The target is a DUF317 domain-containing protein from *Streptomyces*, a member of a family named for having no assigned function; the chain shown may be one domain of it. The binder is a nanobody, a single antibody domain that reaches its target mainly through three loops, CDR1, CDR2 and CDR3. The structures and outcomes below were all computed by a model that predicts structures; no assay measured any binding.

Target sequence: MSTMTAQMSSDGGPWRLYVVLYGETEWPTFRWELPGPVPTGAERRAVLDLLGYEVAPGAAWSWSEDSRDPDDDATATILIAAVGVRPISEGR

Starting binder, the first reference: EVQLVESGGGVVQPGGSLRLSCVASRIIFIFFAMAWYRQTPGNQRDWLATIMFHGNTAYADSVKGRFTVSRDNAKNTVYLQMNSLRPEDTALYYCRDQLSNYWGQGTLVTVSS

Predicted starting complex, target first:
Amino acid sequence: MSTMTAQMSSDGGPWRLYVVLYGETEWPTFRWELPGPVPTGAERRAVLDLLGYEVAPGAAWSWSEDSRDPDDDATATILIAAVGVRPISEGR
Amino acid sequence: EVQLVESGGGVVQPGGSLRLSCVASRIIFIFFAMAWYRQTPGNQRDWLATIMFHGNTAYADSVKGRFTVSRDNAKNTVYLQMNSLRPEDTALYYCRDQLSNYWGQGTLVTVSS
């Protein structure tokens, strides 16, 4: 039973959501067009579904933040969220 | 517009070491997921290693234990430390932003006696 990681990140610009597939040249990725508020839980699930994934049972989003320059907290805020995901079952 | 610039390539004897660097050329660019690849003439680019923003790493079996990817977020730089180099490691080495279609121009590593 394999669980993968999806991340969602922003540096103050548009959000991106992607599934981390080490070794693969192309990762499933979605980009919001404009900067905006944190995508809602429902929006994140809809994007994951579009990419062929779902949040794994019992998984929850974890968040981290940093400054673009770790020594200068006036620089852009970096937000990264992560969640365990799994492929949607075949037969769809 | 982002350009990725690799450096640190050169000629080294078998068993030697080199450290490659990768940096964005002009724009403050956040490396959320960066990967190293290499290519020999007539072949596809081979994935070697990936590093995530918070330091999680993964390696191809062919380089595990010999190559180490690392990052310095203050300098917006990603590194590839290559140890115990062999003639078959001779290649053009590329860094790539995994979330975009940007590749560097490559830096040549030659391992010969």

Residue numbers run sequentially along each chain and do not follow an antibody numbering scheme.

The target's site combined several kinds of surface. Ile78 and Ile80 formed a greasy patch on the strands, with Ser9 and Ser10 close by. Charged residues, among them Asp11, Asp66, Arg68 and Arg16, lay around it. Elsewhere, Tyr22 and Trp27 offered aromatic faces, and the loop from Gly23 to Glu26 exposed backbone that could hydrogen-bond. In the starting model, the binder's CDR1 and CDR2 covered the isoleucine patch, while CDR2 and CDR3 shared the aromatic region. Each mutant below was compared with the reference, meaning the best design so far.

### Phe32 to Ser

Phe32 sat in CDR1, its ring against target residues Ser9, Ile78 and Ile80. The edit replaced it with a small, polar serine. With Phe32 to Ser, the affinity of the binder for the target was predicted to fall sharply, so the reference was kept. Ser32 made no lasting contact with the target. The neighboring Phe31 moved onto Ser9 and Ile78, but this evidently did not compensate. The likely reason is the loss of a large hydrophobic side chain from a greasy patch.

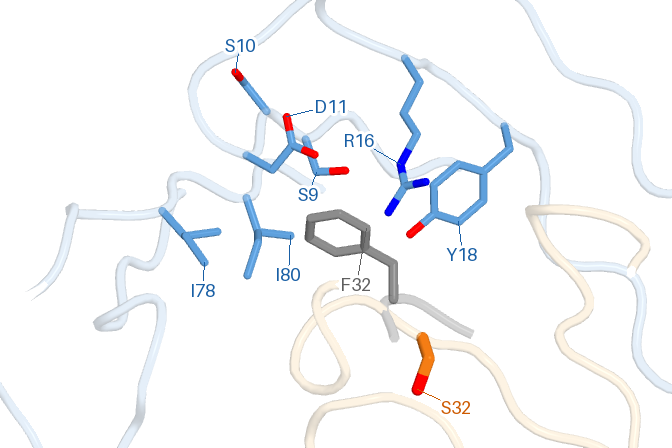
Phe32 to Ser, with the old side chain in gray, the new one in orange and target residues, including Ser9, Ile78 and Ile80, in blue. Here and below, any dashes link polar atoms that lie close in one sampled model; a bond that most other predictions lack is treated as absent in the text.

### Met52 to Gln

Met52, in CDR2, lay against the target's Val20, Tyr22 and Trp27. Glutamine is similar in length but polar. Model output for Met52 to Gln: impaired binding to the target. The reference did not change. Gln52 hydrogen-bonded to Gln7 and Tyr22 in place of the old packing, and binder residue His54 lost its hydrogen bond to Ser64. The new polar contacts probably did not repay the hydrophobic contact given up.

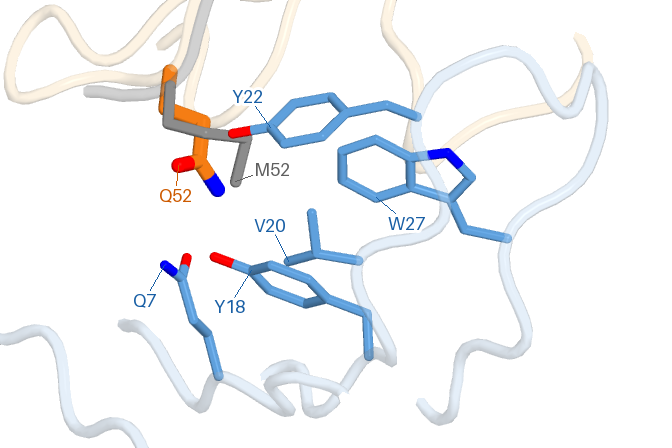
Met52 to Gln, drawn with target residues Gln7, Val20, Tyr22 and Trp27.

### Phe29 to Ala with Gln98 to Arg

This mutant carried two edits. Phe29, in CDR1, only grazed Arg68 of the target. Gln98, in CDR3, used its side chain to hydrogen-bond to the backbone of Glu24 and Thr25, and also packed against Trp27. The predicted grip of the double variant on the target loosened greatly, and neither edit was carried forward. Yet Arg98 kept all the contacts listed for Gln98, and the backbone of Ala29 gained a hydrogen bond to Arg68. The contacts therefore do not explain the decline, and the two edits cannot be judged separately.

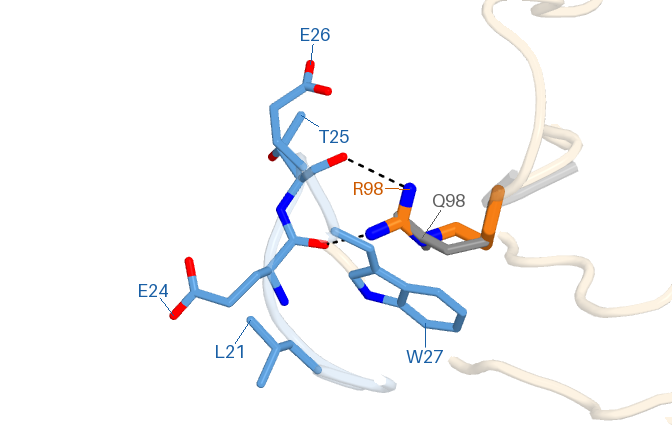
Gln98 to Arg, drawn with target residues Glu24, Thr25, Glu26 and Trp27.

### Gln98 to Trp

Here Gln98 was edited alone, exchanging its polar amide for a bulky aromatic ring. In the Gln98 to Trp variant, recognition of the target was predicted to be far poorer than in the reference, which stayed in place. The model could not settle on a reliable position for Trp98, so no replacement contacts can be described. A plausible reading is that a large, mostly hydrophobic side chain is a poor substitute for an amide serving exposed backbone.

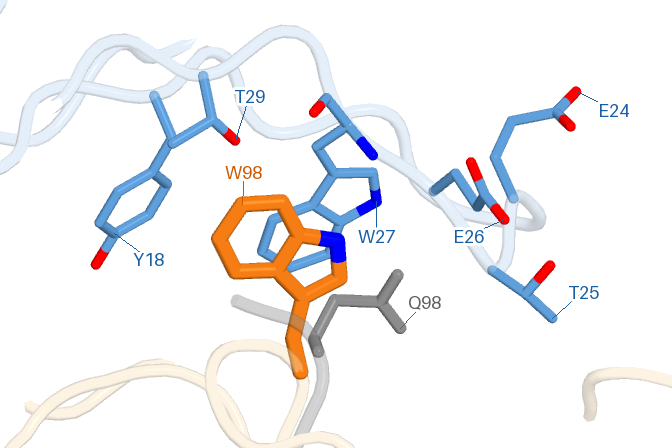
Gln98 to Trp, drawn with target residues Glu24, Thr25 and Trp27.

### Gln98 to Ser with Asn101 to Gly

Gln98 was shortened to serine while Asn101, a CDR3 residue that came only marginally close to Glu26, became glycine. Tried together, Gln98 to Ser and Asn101 to Gly; binding to the target dropped steeply, per model. The reference remained as it was. Ser98 still packed against Trp27 but no longer hydrogen-bonded to the backbone of Glu24 and Thr25. Gly101 had no stable contact. Serine's shorter reach may account for the lost hydrogen bonds, though the share of each edit in the result is unknown.

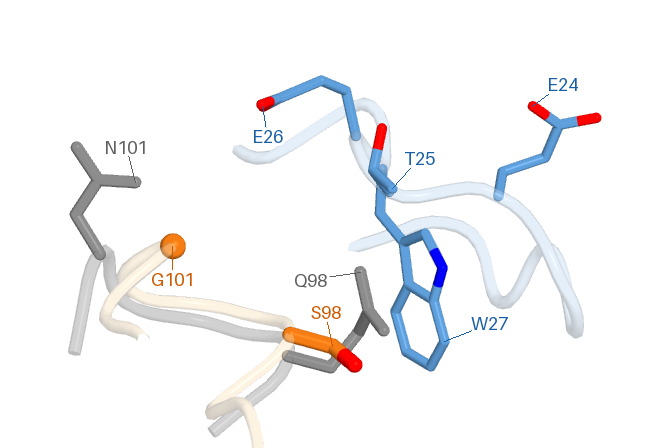
Gln98 to Ser and Asn101 to Gly, drawn with target residues Glu24, Thr25, Glu26 and Trp27.

### Ile28 to Leu with Ala58 to Pro

Ile28, in CDR1, packed against Arg68, and Ala58, in CDR2, against Tyr22. Leucine kept the first position hydrophobic; proline made the second more rigid. In terms of binding the target, Ile28 to Leu with Ala58 to Pro presumably made the binder inferior to the reference, and both edits were dropped. Leu28 had only slight contact with Asp11 and Arg68, whereas Pro58 still met Tyr22. Elsewhere, Phe32 moved away from Ile80 and Gln98 lost its hydrogen bond to Thr25. These shifts are consistent with a disturbed interface, but they do not show which edit was responsible.

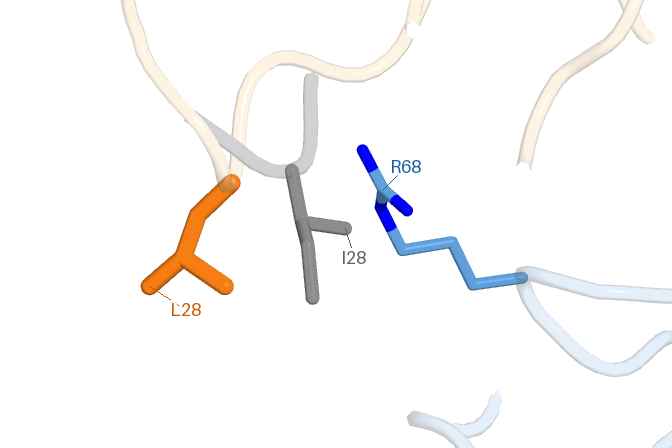
Ile28 to Leu, drawn with target residue Arg68.

### Phe32 to Ala

This mutant returned to Phe32, still resting on Ser9, Ile78 and Ile80, and cut it back to a small but nonpolar side chain. With Phe32 to Ala, the affinity of the binder for the target was predicted to fall by a wide margin. The reference was retained. Ala32 made no lasting contact; Phe31 shifted onto Ser9 and Ser10, and Phe53 lost its contact with Asp66. Since alanine is not polar, the loss of size alone may be enough to do the damage here.

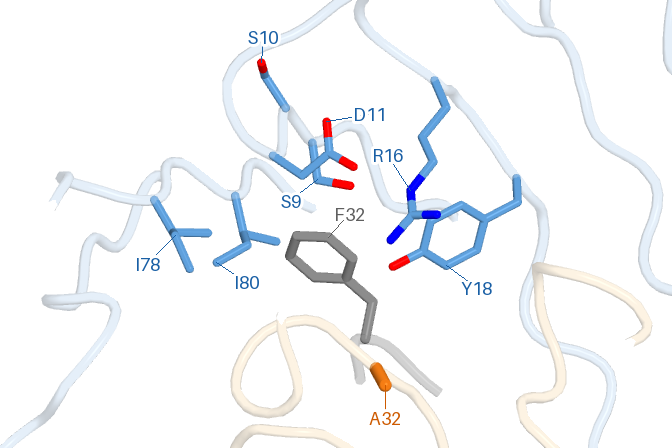
Phe32 to Ala, drawn with target residues Ser9, Ser10, Ile78 and Ile80.

### Ser100 to Asn

Ser100, in CDR3, had no stable contact with the target. Asparagine offered a longer side chain ending in an amide. Model output for Ser100 to Asn: improved binding to the target. The edit was carried forward, and this mutant became the reference. Asn100 hydrogen-bonded to Arg16, and Phe32 additionally packed against Ser10. The added polar reach may have helped.

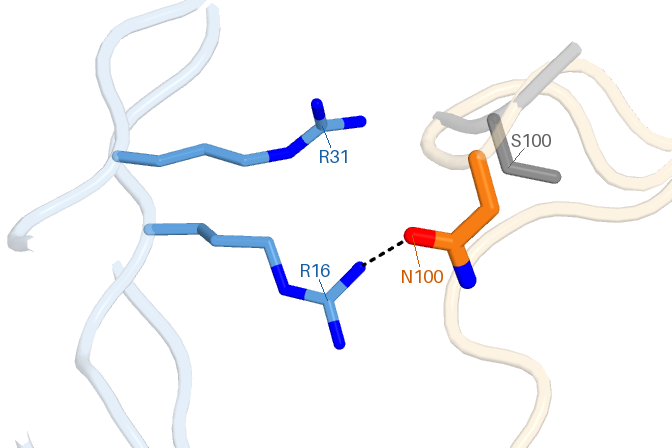
Ser100 to Asn, drawn with target residues Arg16 and Arg31.

### Phe31 to Leu

Phe31, beside Phe32 in CDR1, made no stable contact with the target in the reference. The edit replaced its aromatic ring with a smaller aliphatic side chain. The predicted grip of the Phe31 to Leu variant on the target loosened, and Phe31 was kept. Leu31 made no stable contact either, but Phe32 lost its packing on Ser10. The effect may have been indirect, through the neighboring ring; the contacts offer no firmer explanation.

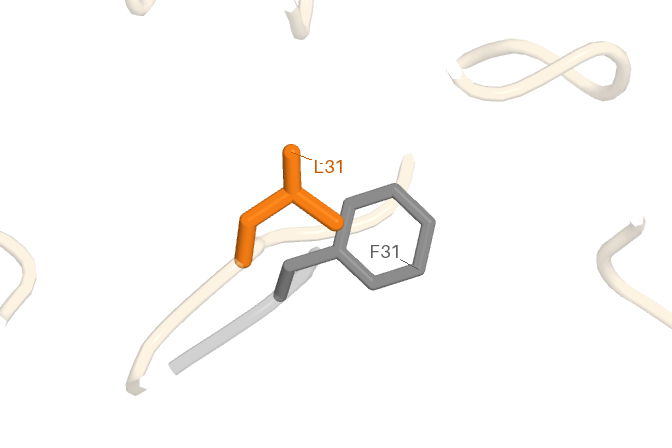
Phe31 to Leu, with no target residue close enough to be drawn.

### Ile28 to Gly with Thr50 to Asn

In the reference, the backbone of Ile28 hydrogen-bonded to Arg68. Thr50, in CDR2, packed against Tyr22 and Trp27. The edits removed the side chain at position 28 and put an amide at position 50. In this double variant, recognition of the target was predicted to be improved over the reference, so both edits were carried forward.

Gly28 kept the backbone hydrogen bond to Arg68. Asn50 stayed on Tyr22, left Trp27, and hydrogen-bonded through its side chain to the backbone of Gly23. That new bond may have contributed, but the two edits were not separated. The hydrogen bond from Asn100 to Arg16 disappeared, so the gain did not depend on it.

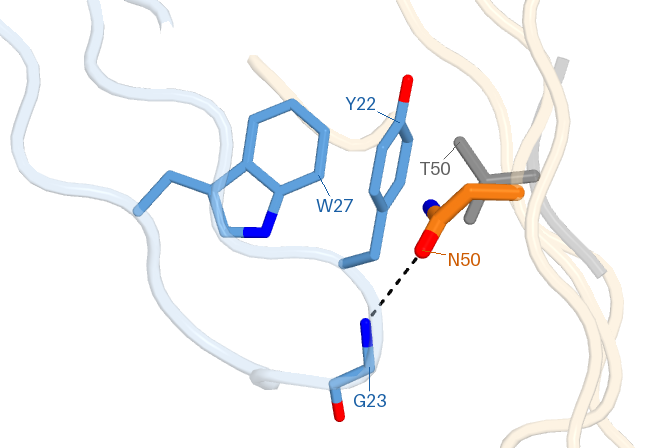
Thr50 to Asn, drawn with target residues Tyr22, Gly23 and Trp27.

### Gly28 to Asn with Leu99 to Lys

Gly28 still offered its backbone to Arg68. Leu99, in CDR3, packed against Tyr18 and Trp27, while its backbone hydrogen-bonded to Arg31. Tried Gly28 to Asn with Leu99 to Lys; binding to the target dropped heavily, per model. The reference kept Gly28 and Leu99. Neither new residue was placed reliably, so their contacts are unknown. A charged lysine is a doubtful replacement for a leucine packed against aromatic residues, but Asn28 may also have contributed.

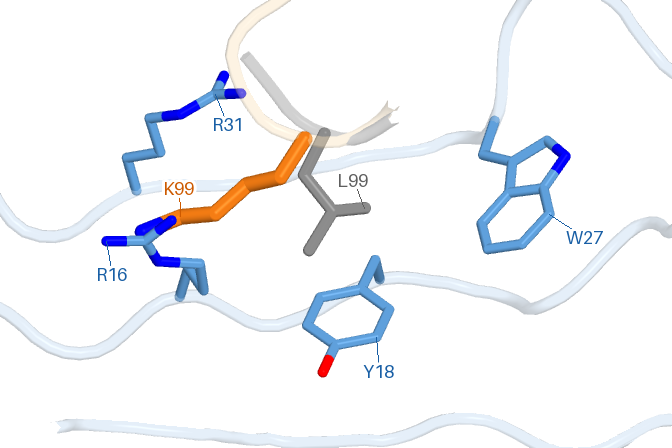
Leu99 to Lys, with the variant laid onto the earlier design's pose and target residues Arg16, Tyr18, Trp27 and Arg31 drawn.

### His54 to Trp

His54, in CDR2, hydrogen-bonded to Ser64 and Asp66 and packed against Ile80. Tryptophan brought a larger aromatic surface. In terms of binding the target, His54 to Trp presumably made the binder inferior to the reference, which was left unaltered. Trp54 packed against Ser64, Glu65 and Ile80 but made neither of the old hydrogen bonds. Phe53 also lost contact with Asp66, while Asn100 regained its hydrogen bond to Arg16. Extra bulk probably did not make up for the lost polar contacts.

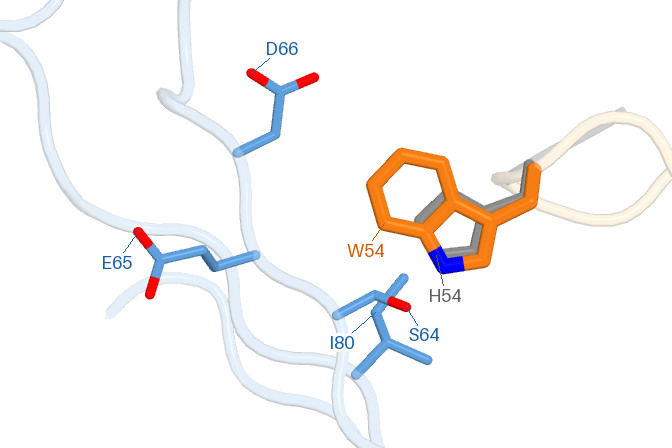
His54 to Trp, drawn with target residues Ser64, Glu65, Asp66 and Ile80.

### Phe53 to Tyr

Phe53, also in CDR2, packed against Asp66, Ile78 and Ile80. Tyrosine kept the ring and added a hydroxyl group. With Phe53 to Tyr, the affinity of the binder for the target was predicted to stay about where it was, and Phe53 was retained. Tyr53 hydrogen-bonded to Asp66 and still packed against it and Ile80, but left Ile78. His54 lost its own hydrogen bond to Asp66. This looks like an exchange of contacts with little net effect.

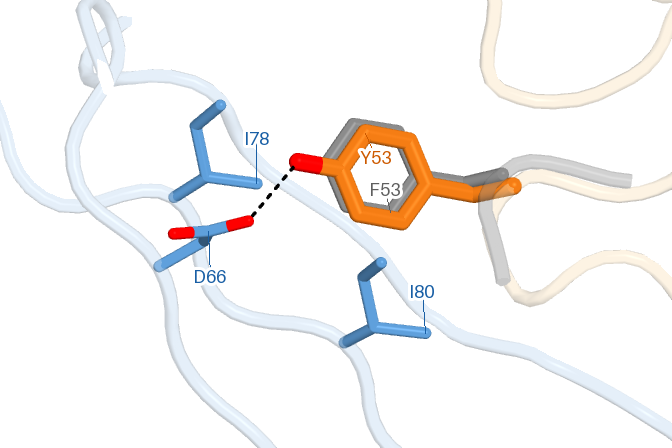
Phe53 to Tyr, drawn with target residues Asp66, Ile78 and Ile80.

### Asn50 to Ile with His54 to Met

Asn50 packed against Tyr22 and hydrogen-bonded to the backbone of Gly23; His54 hydrogen-bonded to Ser64 and Asp66. Both were exchanged for hydrophobic residues. Model output for Asn50 to Ile with His54 to Met: severely impaired binding to the target. Neither edit entered the reference. Ile50 packed against Tyr22 and Trp27, and Met54 against Ser64 and Ile80, but the hydrogen bonds from both side chains were gone. Their loss probably mattered, although the cost cannot be divided between the positions.

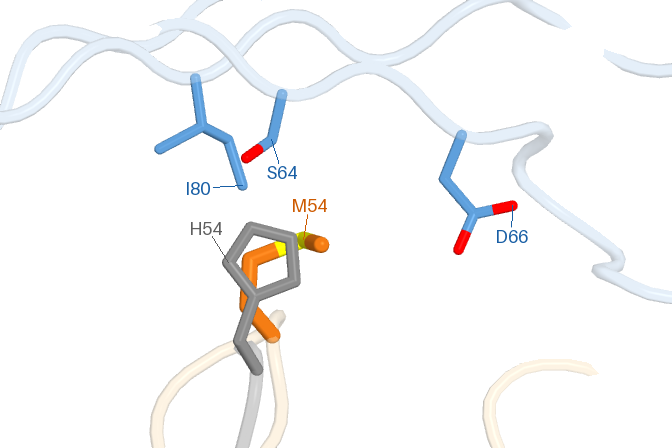
His54 to Met, drawn with target residues Ser64, Asp66 and Ile80.

### Ile30 to Trp

Ile30, in CDR1, packed against Arg68 and Ile78. The edit introduced a much larger aromatic side chain. The predicted grip of the Ile30 to Trp variant on the target loosened, leaving Ile30 in the reference. Trp30 did reach Asp11, Arg68, Ala76 and Ile78, and Asn100 again hydrogen-bonded to Arg16. However, the backbone of Gly28 lost its hydrogen bond to Arg68. Trp30's bulk may have disturbed the nearby loop.

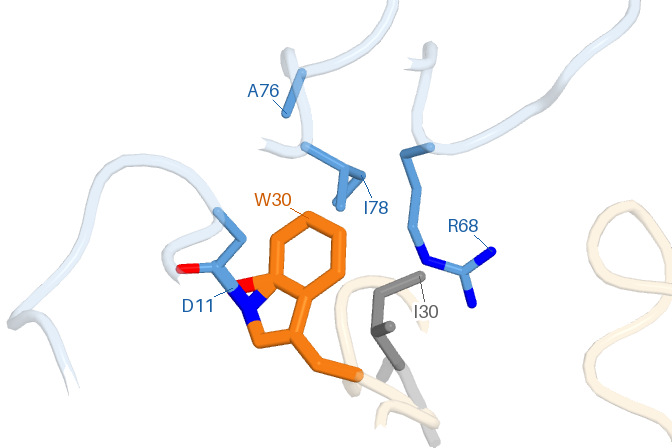
Ile30 to Trp, drawn with target residues Asp11, Arg68, Ala76 and Ile78.

### Leu99 to Arg

This mutant edited Leu99 alone, where the side chain packed against Tyr18 and Trp27 and the backbone hydrogen-bonded to Arg31. In the Leu99 to Arg variant, recognition of the target was predicted to be far poorer than in the reference, which kept its leucine. Arg99 had no reliable modelled position. A positive charge was probably unwelcome where leucine had packed, and Arg16 and Arg31 nearby would be expected to repel it.

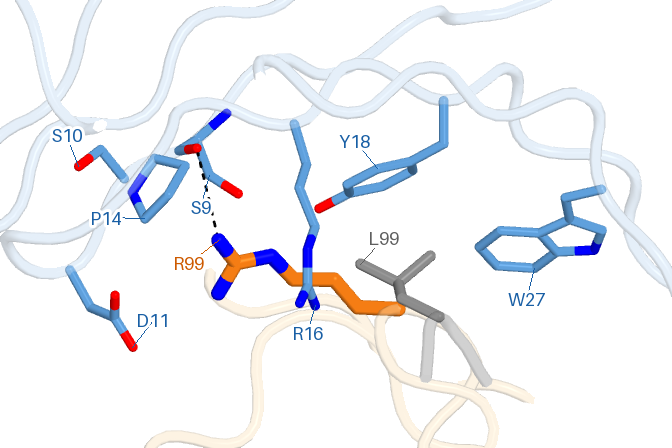
Leu99 to Arg, drawn with target residues including Arg16, Tyr18 and Trp27.

### Phe32 to Leu with Asn100 to Leu

By this stage Phe32 packed against Ser9, Ser10, Asp11, Ile78 and Ile80, while Asn100 came only loosely near Arg16 and Arg31. Both became leucine. Tried Phe32 to Leu with Asn100 to Leu; binding to the target dropped greatly, per model. The reference retained both original residues. Leu32 made only faint contact with Ser9 and Tyr18, and Leu100 with Arg16. His54 lost its hydrogen bonds to Ser64 and Asp66. Leucine probably filled the space of the phenylalanine ring poorly, but the contribution of Leu100 remains open.

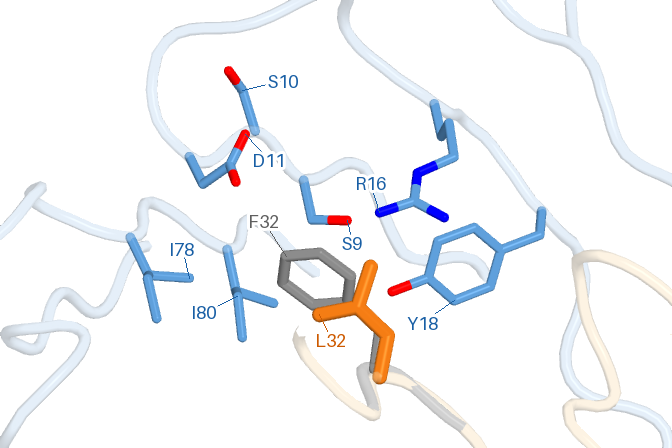
Phe32 to Leu, drawn with target residues Ser9, Ser10, Asp11, Tyr18, Ile78 and Ile80.

### Ile30 to Thr

Ile30 again began against Arg68 and Ile78. Threonine is smaller and carries a hydroxyl group. In terms of binding the target, Ile30 to Thr presumably made the binder superior to the reference, and the edit was carried forward. Thr30 hydrogen-bonded to Asp11 and Arg68 and packed against Asp11, giving up Ile78. Asn73, a framework residue, also came to rest on Pro70. A small polar side chain probably suited this charged edge better than a purely hydrophobic one.

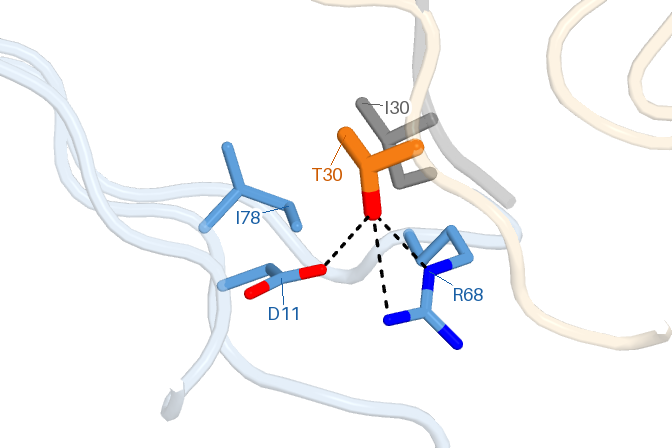
Ile30 to Thr, drawn with target residues Asp11, Arg68 and Ile78.

### The best design

The last mutant was the best overall. It combined Ile28 to Gly, Ile30 to Thr, Thr50 to Asn and Ser100 to Asn, and was predicted to bind far better than the starting design. Whether it truly binds is unknown.

Final binder: EVQLVESGGGVVQPGGSLRLSCVASRIGFTFFAMAWYRQTPGNQRDWLANIMFHGNTAYADSVKGRFTVSRDNAKNTVYLQMNSLRPEDTALYYCRDQLNNYWGQGTLVTVSS

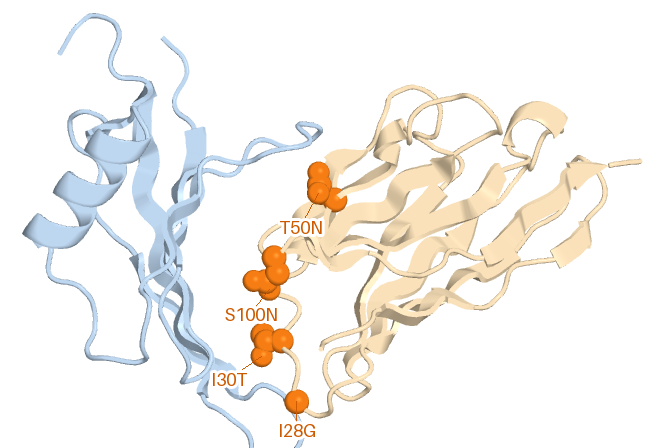
The whole final complex, with the target in pale blue, the binder in pale orange and the side chains that differ from the start as orange spheres.

### What this target wants from a binder

The predictions favored a large aromatic residue at binder position 32, over Ser9, Ile78 and Ile80. Serine and alanine each failed to replace Phe32 in the model, and leucine fared badly alongside a second edit. Position 53 accepted either phenylalanine or tyrosine. Phe31 was also worth keeping, though its contacts do not show why.

Around the greasy patch, polar groups had their place. Position 30 favored a small side chain able to hydrogen-bond to Asp11 and Arg68; tryptophan was too costly there. Position 54 favored histidine, which served Ser64 and Asp66 while touching Ile80.

Against Tyr18, Tyr22 and Trp27, the predictions favored uncharged, hydrophobic side chains: methionine at 52 and leucine at 99. Arginine at 99 was strongly disfavored, and lysine did no better in a paired edit. Beside them, Gln98 suited the exposed backbone of Glu24 and Thr25. Every replacement tried there was predicted to cost much, although only tryptophan was tested alone.

Some advice is less certain. Asn50 could hydrogen-bond to the backbone of Gly23, but it arrived together with Gly28, so their merits remain joined. Asn100 was favored over serine, yet its hydrogen bond to Arg16 came and went between models. Overall, the predictions favor keeping the hydrophobic core of the interface intact, placing small polar groups at its charged edge, and avoiding both added charge at position 99 and bulk that displaces existing hydrogen bonds.